The target was an SRPBCC family protein from Streptomyces, possibly one domain of it: MSSLIQHYKIECSPEKIWLLLEDGRRYLAAVMGSAPAQISAEWPQTGSTAHHGVTIGPVRSSALTVVRHSLAPRELRMEVRAGSLGTLGLDLDVRPWGDAALVTVQEYPLSPQGLYSFAQSLPLMLLLRGRHRGVLFEAEQSQLTRVQP

The binder was a minibinder of 90 residues, a bundle of three helices, and its starting sequence was: MLDLDDFDDEFREFIGRFDEFMDLAFRLKRYYENREDGGLSEEEARRIERRLRELKDRLLDFFDGAPEEYDEYFELFGAFFLAQFLARAQ

Predicted starting complex, target first:
Amino acid sequence: MSSLIQHYKIECSPEKIWLLLEDGRRYLAAVMGSAPAQISAEWPQTGSTAHHGVTIGPVRSSALTVVRHSLAPRELRMEVRAGSLGTLGLDLDVRPWGDAALVTVQEYPLSPQGLYSFAQSLPLMLLLRGRHRGVLFEAEQSQLTRVQP
Amino acid sequence: MLDLDDFDDEFREFIGRFDEFMDLAFRLKRYYENREDGGLSEEEARRIERRLRELKDRLLDFFDGAPEEYDEYFELFGAFFLAQFLARAQ
């Protein structure tokens, strides 16, 4: 209902995109603006958590991200608990599209009901939208991050 | 920091709608938190809620249709309005 949904065709395989998501320190640093202070060793398995900041210009807030569902290399559903910025659902869906991937990023407020929750979450939703676009297209041009010849 | 002259007319209209949304959202929040004090009648609160739903729909439509060139604007705008929201929410 009150959600932002974006679709990106990324010229790399779903597995390469999933390698980006598996590198939780790099992924969260890129998307949230700061590297996590603590992140589960099993990230991004279901139940994984990360304690990190959210940085938007001069504004900084702390957050806890919880992985609610993870099915590699297709689905990652996260809950971002950002304190005064509210709680946000963040879902990524990765589907094959020939040699490319279709990545769907959906953001939605999870805070208690009402239009106040929308006003609270919207700045964060906008920021994450732009940062996800940037991070996904950079993955298209980078080498695999999990390299061990 | 934020200079409205750097934005086109369409984005400036969006800024105005978001600003109105913020103002009305805080007025409605105070109404529900301070019902005993009054300030707004129940009818006024319903009218504000209806306006907020209209503004929300227009804001979401703008975001869904916004070209990627607006991402930089959204980052700057988001930071500005986040600071305003936090200042009001103390």
């Amino acid at each position: 209902m009150s959600s932002l949904i974006q679709h990106y065709k990324i010229e790399c395989s779903p597995e390469k995109i999933w390698l980006l998501l598996e590198d939780g320190r790099r992924y969260l640093a890129a998307v949230m603006g700061s590297a996590p202070a603590q992140i589960s060793a099993e990230w991004p398995q279901t139940g994984s958590t990360a304690h990190h900041g959210v940085t938007i210009g001069p504004v900084r807030s702390s957050a806890l991200t919880v992985v609610r569902h993870s099915l590699a290399p297709r689905e990652l559903r996260m809950e971002v608990r950002a304190g005064s910025l509210g709680t946000l659902g963040l879902d990524l869906d990765v589907r094959p599209w020939g040699d490319a991937a279709l990545v769907t990023v959906q953001e939605y407020p999870l805070s208690p009901q009402g239009l106040y929750s929308f006003a609270q979450s919207l700045p964060l939703m906008l920021l994450l939208r732009g940062r996800h676009r940037g991070v996904l297209f950079e993955a298209e041009q980078s080498q695999l991050t999990r390299v061990q010849p | 920091m934020l200079d409205l002259d750097d934005f086109d007319d369409e984005f400036r209209e969006f800024i105005g709608r978001f600003d109105e949304f913020m103002d009305l959202a805080f007025r409605l929040k105070r109404y529900y938190e301070n019902r005993e004090d009054g300030g707004l009648s129940e009818e006024e609160a319903r009218r504000i809620e209806r306006r907020l739903r209209e503004l929300k729909d227009r804001l979401l439509d703008f975001f869904d249709g916004a070209p990627e060139e607006y991402d930089e604007y959204f980052e700057l705008f988001g930071a500005f309005f986040l600071a305003q929201f936090l200042a009001r929410a103390q």

SRPBCC proteins are known for a fold that encloses a hydrophobic cavity. The site considered here centred on a target helix running from L115 to R133. Its greasy face (L115, F118, A119, L122, L126, L127) also carried Y116, and its far end was rich in arginine (R129, R131, R133). Around it lay the target's N-terminal strand (L4 to Q6) and the hydrophobic residues I56, V59 and L85. Every structure and every effect on binding described below was computed, not measured. Each variant was compared with the parent, the best design up to that point.

### L60A/A66G/G78N

Applied to the starting design, L60A/A66G/G78N was predicted to be strongly detrimental to binding the target. In this first parent, L60 on helix 2 lay against the target's L4 and F118, the backbone of loop residue A66 hydrogen-bonded to target R129, and G78 on helix 3 sat lightly near target P123. The variant yielded no trustworthy complex, so its contacts could not be read. Loss of greasy bulk at position 60 may have contributed, but the three substitutions were not separated. The parent was kept.

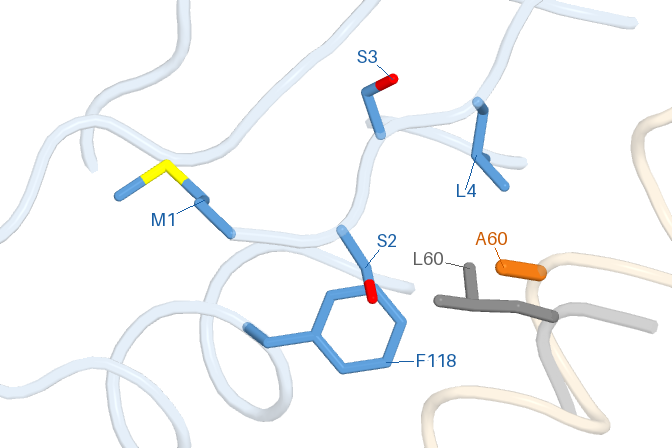
Close-up of L60A, with the old side chain in gray, the new one in orange and target residues M1, S2, S3, L4 and F118 in blue. These views use one predicted model apiece and draw its polar contacts as dashes; a bond that most other predictions lack is treated as absent in the text.

### R53Y/D64N/L82M

For R53Y/D64N/L82M the computed effect was favorable for binding, and the variant became the parent. On helix 2, Y53 kept the contact of R53 with target L115. N64 gained a side-chain hydrogen bond to the backbone of target S3 and I5, a backbone hydrogen bond to Q6, and contact with L4, where D64 had only brushed the strand. On helix 3, M82 kept V59, L85 and P123 and added I56 and L124. The neutral amide at position 64 probably suited the strand's polar backbone, though the credit is shared.

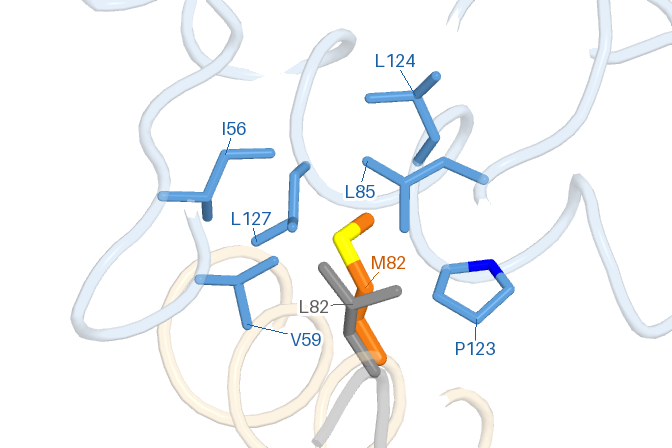
Close-up of L82M with target residues I56, V59, L85, P123, L124 and L127.

### L60Q/F74Y

It was L60Q/F74Y whose consequences were modelled next: predicted binding worsened greatly, and the parent stayed. In the parent, L60 touched target S2 and F118, while F74 on helix 3 lay against L126 and R129. No reliable placement of the variant on the target emerged. Both substitutions brought polar groups to largely greasy contacts, a plausible but unseparated cause.

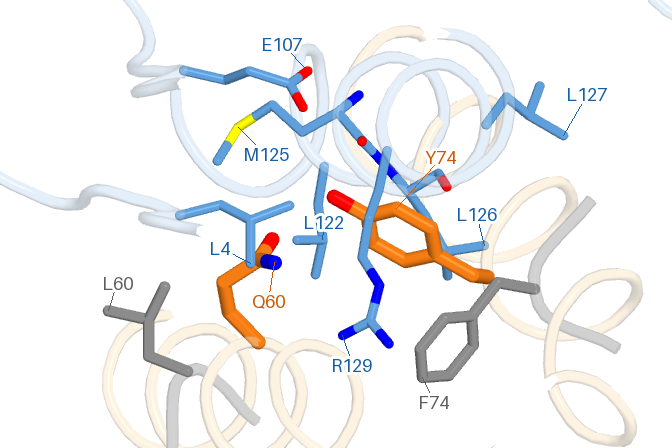
Close-up of L60Q and F74Y, the variant laid onto the parent's pose, with target residues including L122, L126 and R129.

### E75Q

Applied alone, E75Q was predicted to be about neutral for binding the target, and the parent was retained. E75 on helix 3 had formed a salt bridge with target R131 and rested on L127. Q75, uncharged, kept only loose contact with both. F18 gained contact with target L126, while M82 lost L124. The salt bridge was apparently not worth much here.

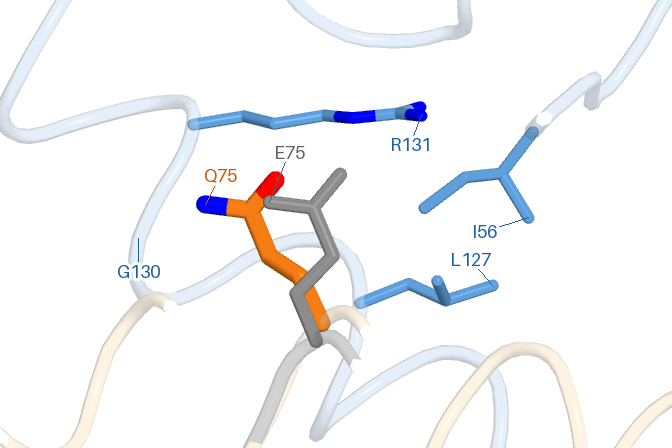
Close-up of E75Q with target residues I56, L127, G130 and R131.

### F18Y

For F18Y, a single substitution on helix 1, the predicted effect was favorable, and Y18 was carried forward. F18 had covered target L122 and P123; Y18 held only L122. Neighbouring binder residues picked up new contacts: M22 with target L122, E75 with I56 and F81 with L126, while M82 again lost L124. The gain may therefore have come from these neighbours more than from the ring itself.

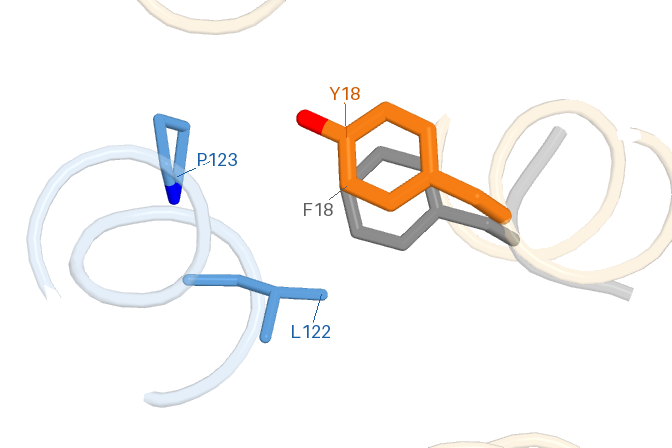
Close-up of F18Y with target residues L122 and P123.

### L60D/N64S/A66M

It was L60D/N64S/A66M that was modelled here, and predicted binding became far worse; the parent stood. The parent's L60 met target S2 and F118, N64 hydrogen-bonded along the strand from S3 to Q6, and the A66 backbone bonded to R129. The variant could not be docked with any confidence. A charged aspartate facing F118 was a likely burden, but any of the three substitutions could have been responsible.

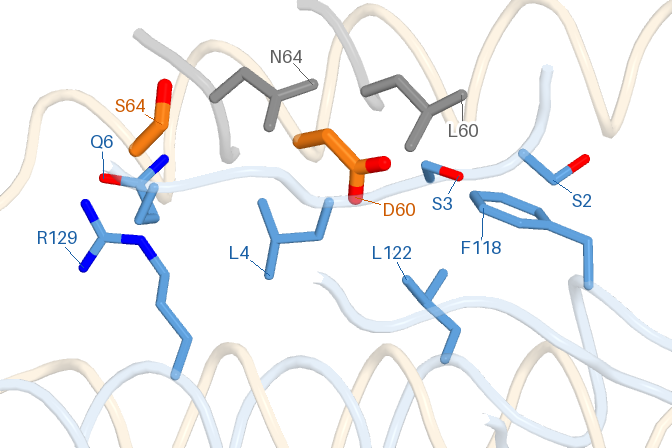
Close-up of L60D and N64S, the variant laid onto the parent's pose, with target residues including S3, L4, Q6 and F118.

### K29M/L59V

Applied to this binder, K29M/L59V was predicted to be detrimental to binding, and neither substitution was kept. Both sites held their ground: M29 on helix 1 still lay against target Y116, and V59 on helix 2 touched L122 more firmly than L59 had. M82 regained I56, but F14 lost target L126 and M22 lost L122. Those losses on helix 1 may have mattered; the contacts at the edited sites did not explain the result.

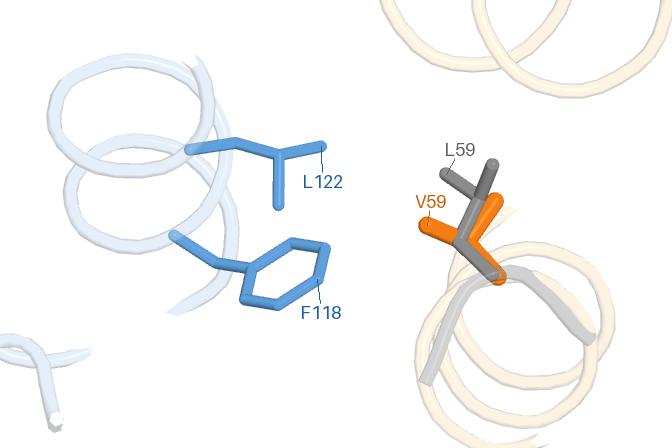
Close-up of L59V with target residues F118 and L122.

### A66Q/G78R/A79V

For A66Q/G78R/A79V the computed effect was strongly unfavorable, and the parent remained. Q66 lost the backbone hydrogen bond to target R129. R78 made only glancing contact with I56 and L127, and V79 gave up the contact of A79 with I56. Elsewhere, F14 lost L126, M22 lost L122 and N64 lost its backbone bond to Q6, against gains by K56 on L115 and M82 on I56. A bulky, charged arginine beside greasy target residues was a plausible cost, though not an isolated one.

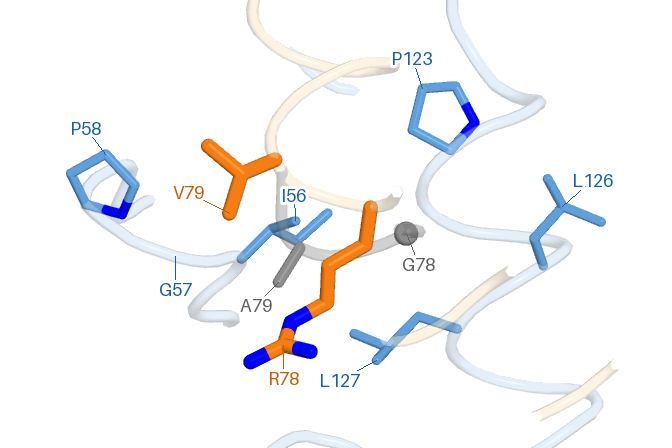
Close-up of G78R and A79V with target residues including I56, G57, P58 and L127.

### A66E/E75G

It was A66E/E75G whose effect was computed next: predicted binding worsened greatly, and the parent was unchanged. E66 lost the backbone bond to target R129 and merely grazed that residue. G75 lost the salt bridge with R131 and the contact with I56. F14, M22 and N64 also let go of L126, L122 and L4, respectively, while E68 reached Y8 and M82 reached L124. Since E75Q alone had been nearly neutral, the missing salt bridge was unlikely to be the whole explanation.

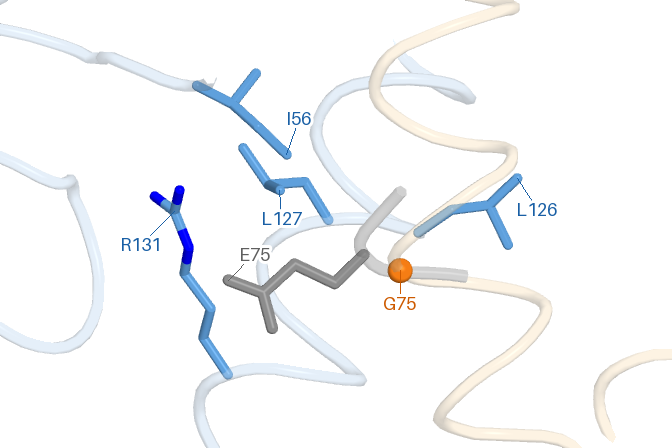
Close-up of E75G with target residues I56, L126, L127 and R131.

### K29H/M82A

Applied together, K29H/M82A was predicted to be beneficial for binding the target, and both substitutions entered the parent. H29 kept the contact with target Y116, which an aromatic ring suits well. A82 exchanged M82's contacts with V54, V59 and L85 for one with P123. The P67 backbone gained a hydrogen bond to R129 and L86 gained S84, whereas M22 lost A119 and L122, and E75 lost I56. The contacts did not show clearly why the smaller residue at 82 was accepted.

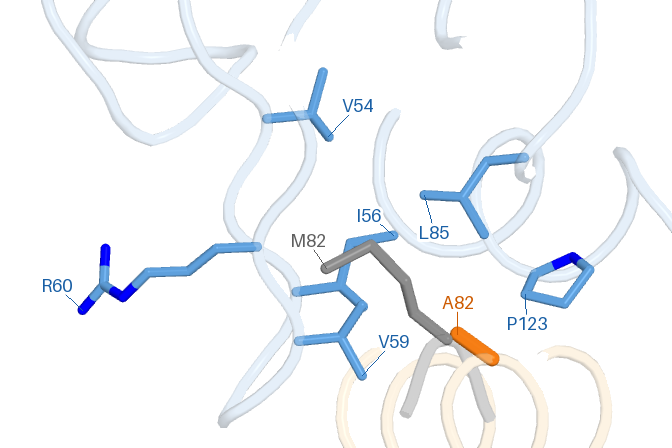
Close-up of M82A with target residues including V54, V59, L85 and P123.

### N64D/F74R

For N64D/F74R the predicted effect was strongly unfavorable, and the parent was kept. N64 had been hydrogen-bonded to the target strand at S3, I5 and Q6, and F74 had covered L126 and R129. The variant gave no dependable complex. R74 would have placed a positive charge near the target's own R129, a likely source of repulsion, but N64D came with it.

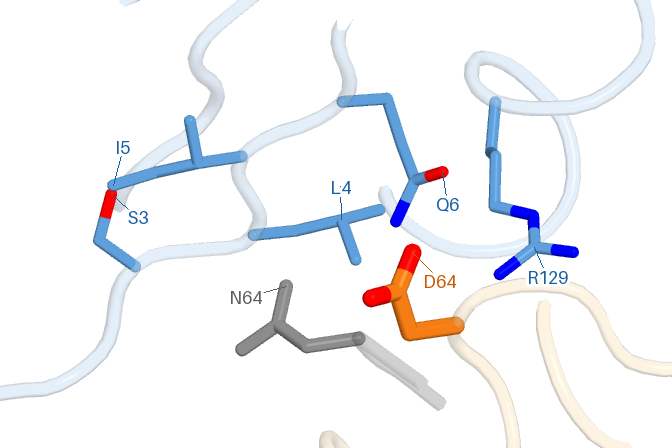
Close-up of N64D, the variant laid onto the parent's pose, with target residues S3, L4, I5, Q6 and R129.

### F63M/E68G/A83K

It was F63M/E68G/A83K that was modelled here, and predicted binding improved; all three substitutions were carried forward. M63 on helix 2 kept target L4, L122 and L126, kept its backbone bond to R129, and added M125. G68 gave up a salt bridge with R133. K83 on helix 3 settled against V59, Y18 gained A119 and L59 gained F118, while L86 lost L85. Methionine, greasy and flexible, probably suited this pocket, although its share was not isolated.

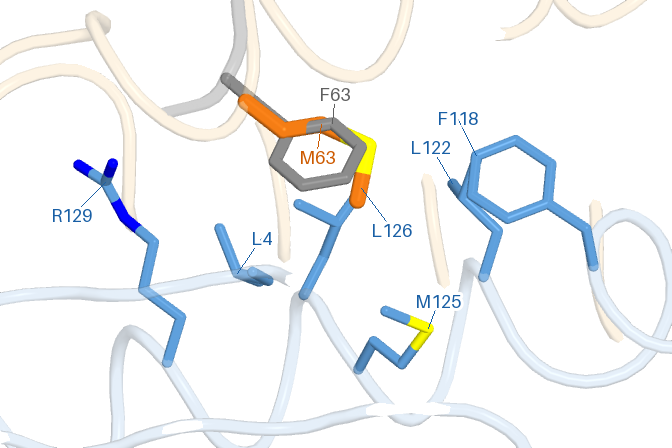
Close-up of F63M with target residues including L4, L122, M125 and L126.

### E33Q/F81L/F85V

Applied to this parent, E33Q/F81L/F85V was predicted to be highly detrimental to binding, and the parent stayed. Position 33 had no lasting target contact before or after. L81 touched P123 more firmly than F81 had, but V85 lost target Y116 and A119, holding Q120 and gaining L85 and P123. Replacing a broad aromatic ring beside Y116 with a small side chain was the likeliest weakness, though F81L was not tested apart.

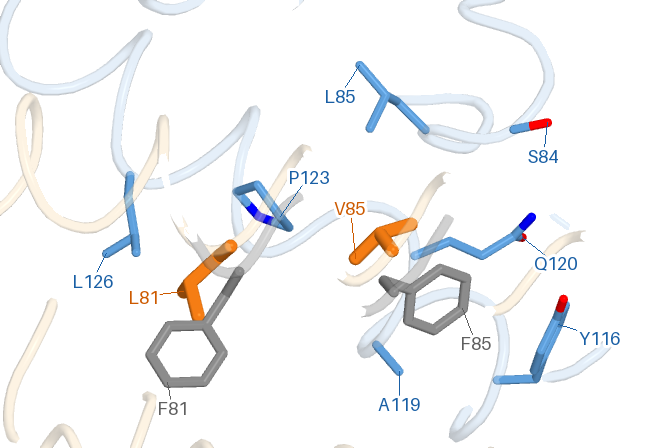
Close-up of F81L and F85V with target residues including Y116, A119, Q120 and P123.

### F14Y/F74M/L86Y

For F14Y/F74M/L86Y the computed effect was unfavorable, and the parent was kept. Y86 gained much: contact with target V59 and L85, and a side-chain hydrogen bond to the backbone of S84 and Q120. Meanwhile Y14 loosened its hold on L126, M74 lost L126 but kept R129, Y18 lost its hydrogen bond to A119, and F26 lost Y116. The weakened greasy contacts around L126 may have outweighed the new polar ones.

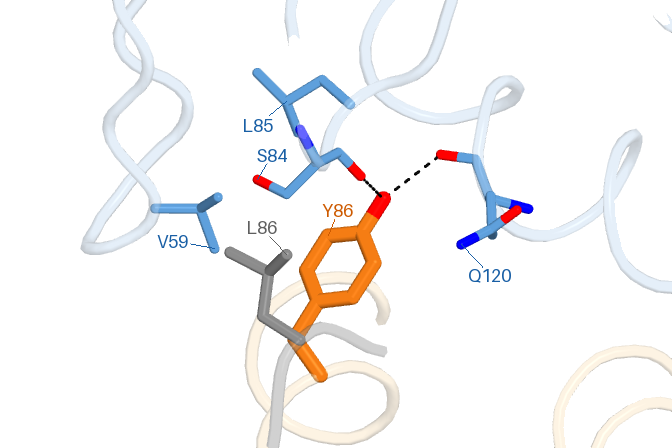
Close-up of L86Y with target residues V59, S84, L85 and Q120.

### Y53F/E75M

It was Y53F/E75M whose consequences were computed next: predicted binding held at about the same level, and the parent was not replaced. F53 kept target L115, so the tyrosine hydroxyl seemed unnecessary there. M75 lost the salt bridge with R131 and touched L127 only lightly, in keeping with the result for E75Q.

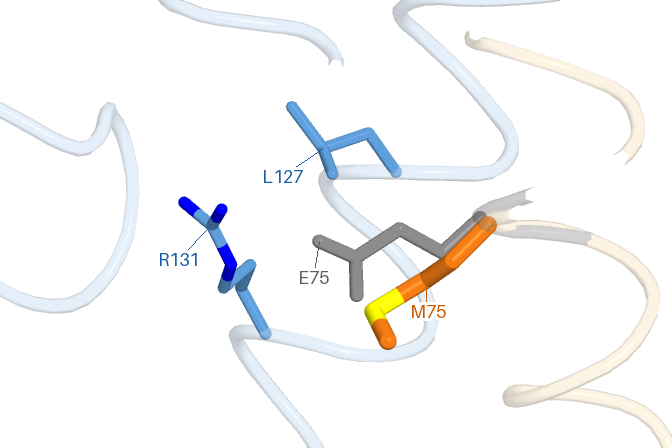
Close-up of E75M with target residues L127 and R131.

### Y18A/R35P

Applied to this binder, Y18A/R35P was predicted to be beneficial for binding, and the variant became the parent. A18 lost the side-chain hydrogen bond to the backbone of target A119 and kept only a faint contact with L122. F81 took up both A119 and L122, and L60 reached L4, while P67 lost its bond to R129. Position 35, in a loop, had no steady contact either way. The smaller A18 may have left room for F81, but R35P was not separated.

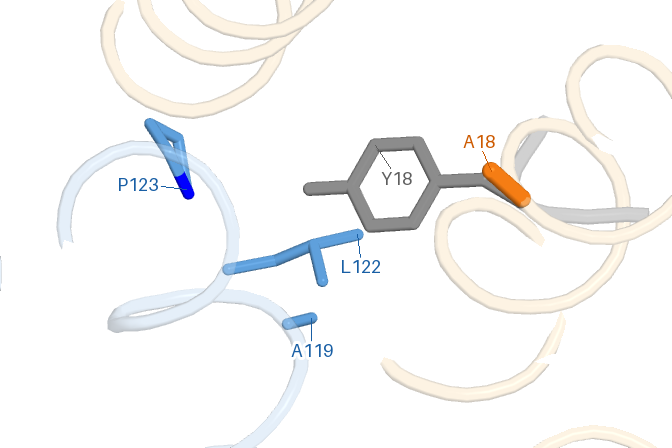
Close-up of Y18A with target residues A119, L122 and P123.

### D9P/R46A

For D9P/R46A the predicted effect was roughly neutral, and the parent was left as it was. Neither position, on helices 1 and 2 respectively, touched the target before or after, which fits the small effect.

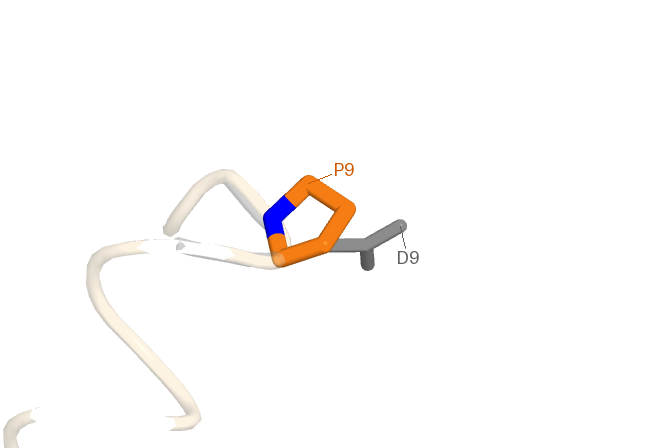
Close-up of D9P, with no target residue close enough to be drawn.

### What this target favors in a binder

The best design overall was the one carrying Y18A/R35P on top of the earlier accepted substitutions, predicted to bind far better than the start: MLDLDDFDDEFREFIGRADEFMDLAFRLHRYYENPEDGGLSEEEARRIERRLYELKDRLLDFMNGAPGEYDEYFELFGAFFAKQFLARAQ

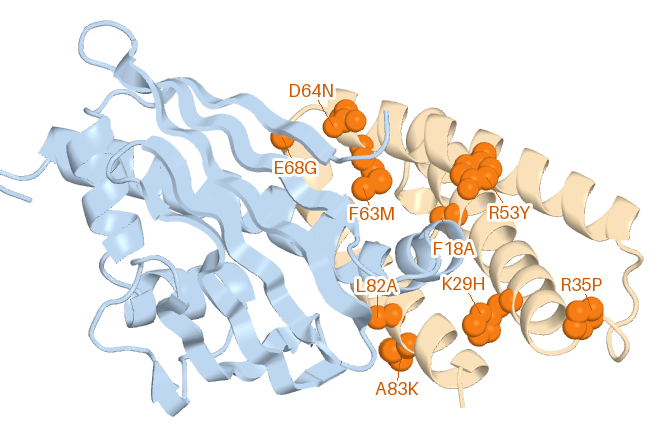
The whole final complex, with the target in pale blue, the binder in pale orange and the side chains that differ from the start as orange spheres.

The predictions favor a greasy core against the target helix. In the final model, F14, M63 and F74 met L126, F21 and F85 covered A119, and F81 reached A119, L122 and P123. H29, F26 and F85 surrounded Y116, where aromatic side chains looked apt. Leucine at position 60 is the cautious choice: alanine, glutamine and aspartate each appeared in a much worse variant, always with other substitutions. F74 likewise fared poorly as tyrosine, arginine or methionine, never alone.

At the target's N-terminal strand, asparagine at 64 is favored, since its side chain and backbone both hydrogen-bonded there; serine and aspartate appeared only in much worse combinations once N64 was in place. A66 is best left alone, because glycine, methionine, glutamine and glutamate all came in strongly unfavorable variants, though none was tested singly.

Other positions looked forgiving. Position 53 accepted tyrosine or phenylalanine against L115, position 18 did not need its aromatic ring, and position 82 accepted methionine and then alanine in improving combinations. The salt bridge from E75 to R131 seemed dispensable, but glycine there, alongside A66E, did badly. The predictions advise against putting charge or polarity into the greasy core, adding positive charge near the target's arginines, or trading core contacts for extra hydrogen bonds at the edge.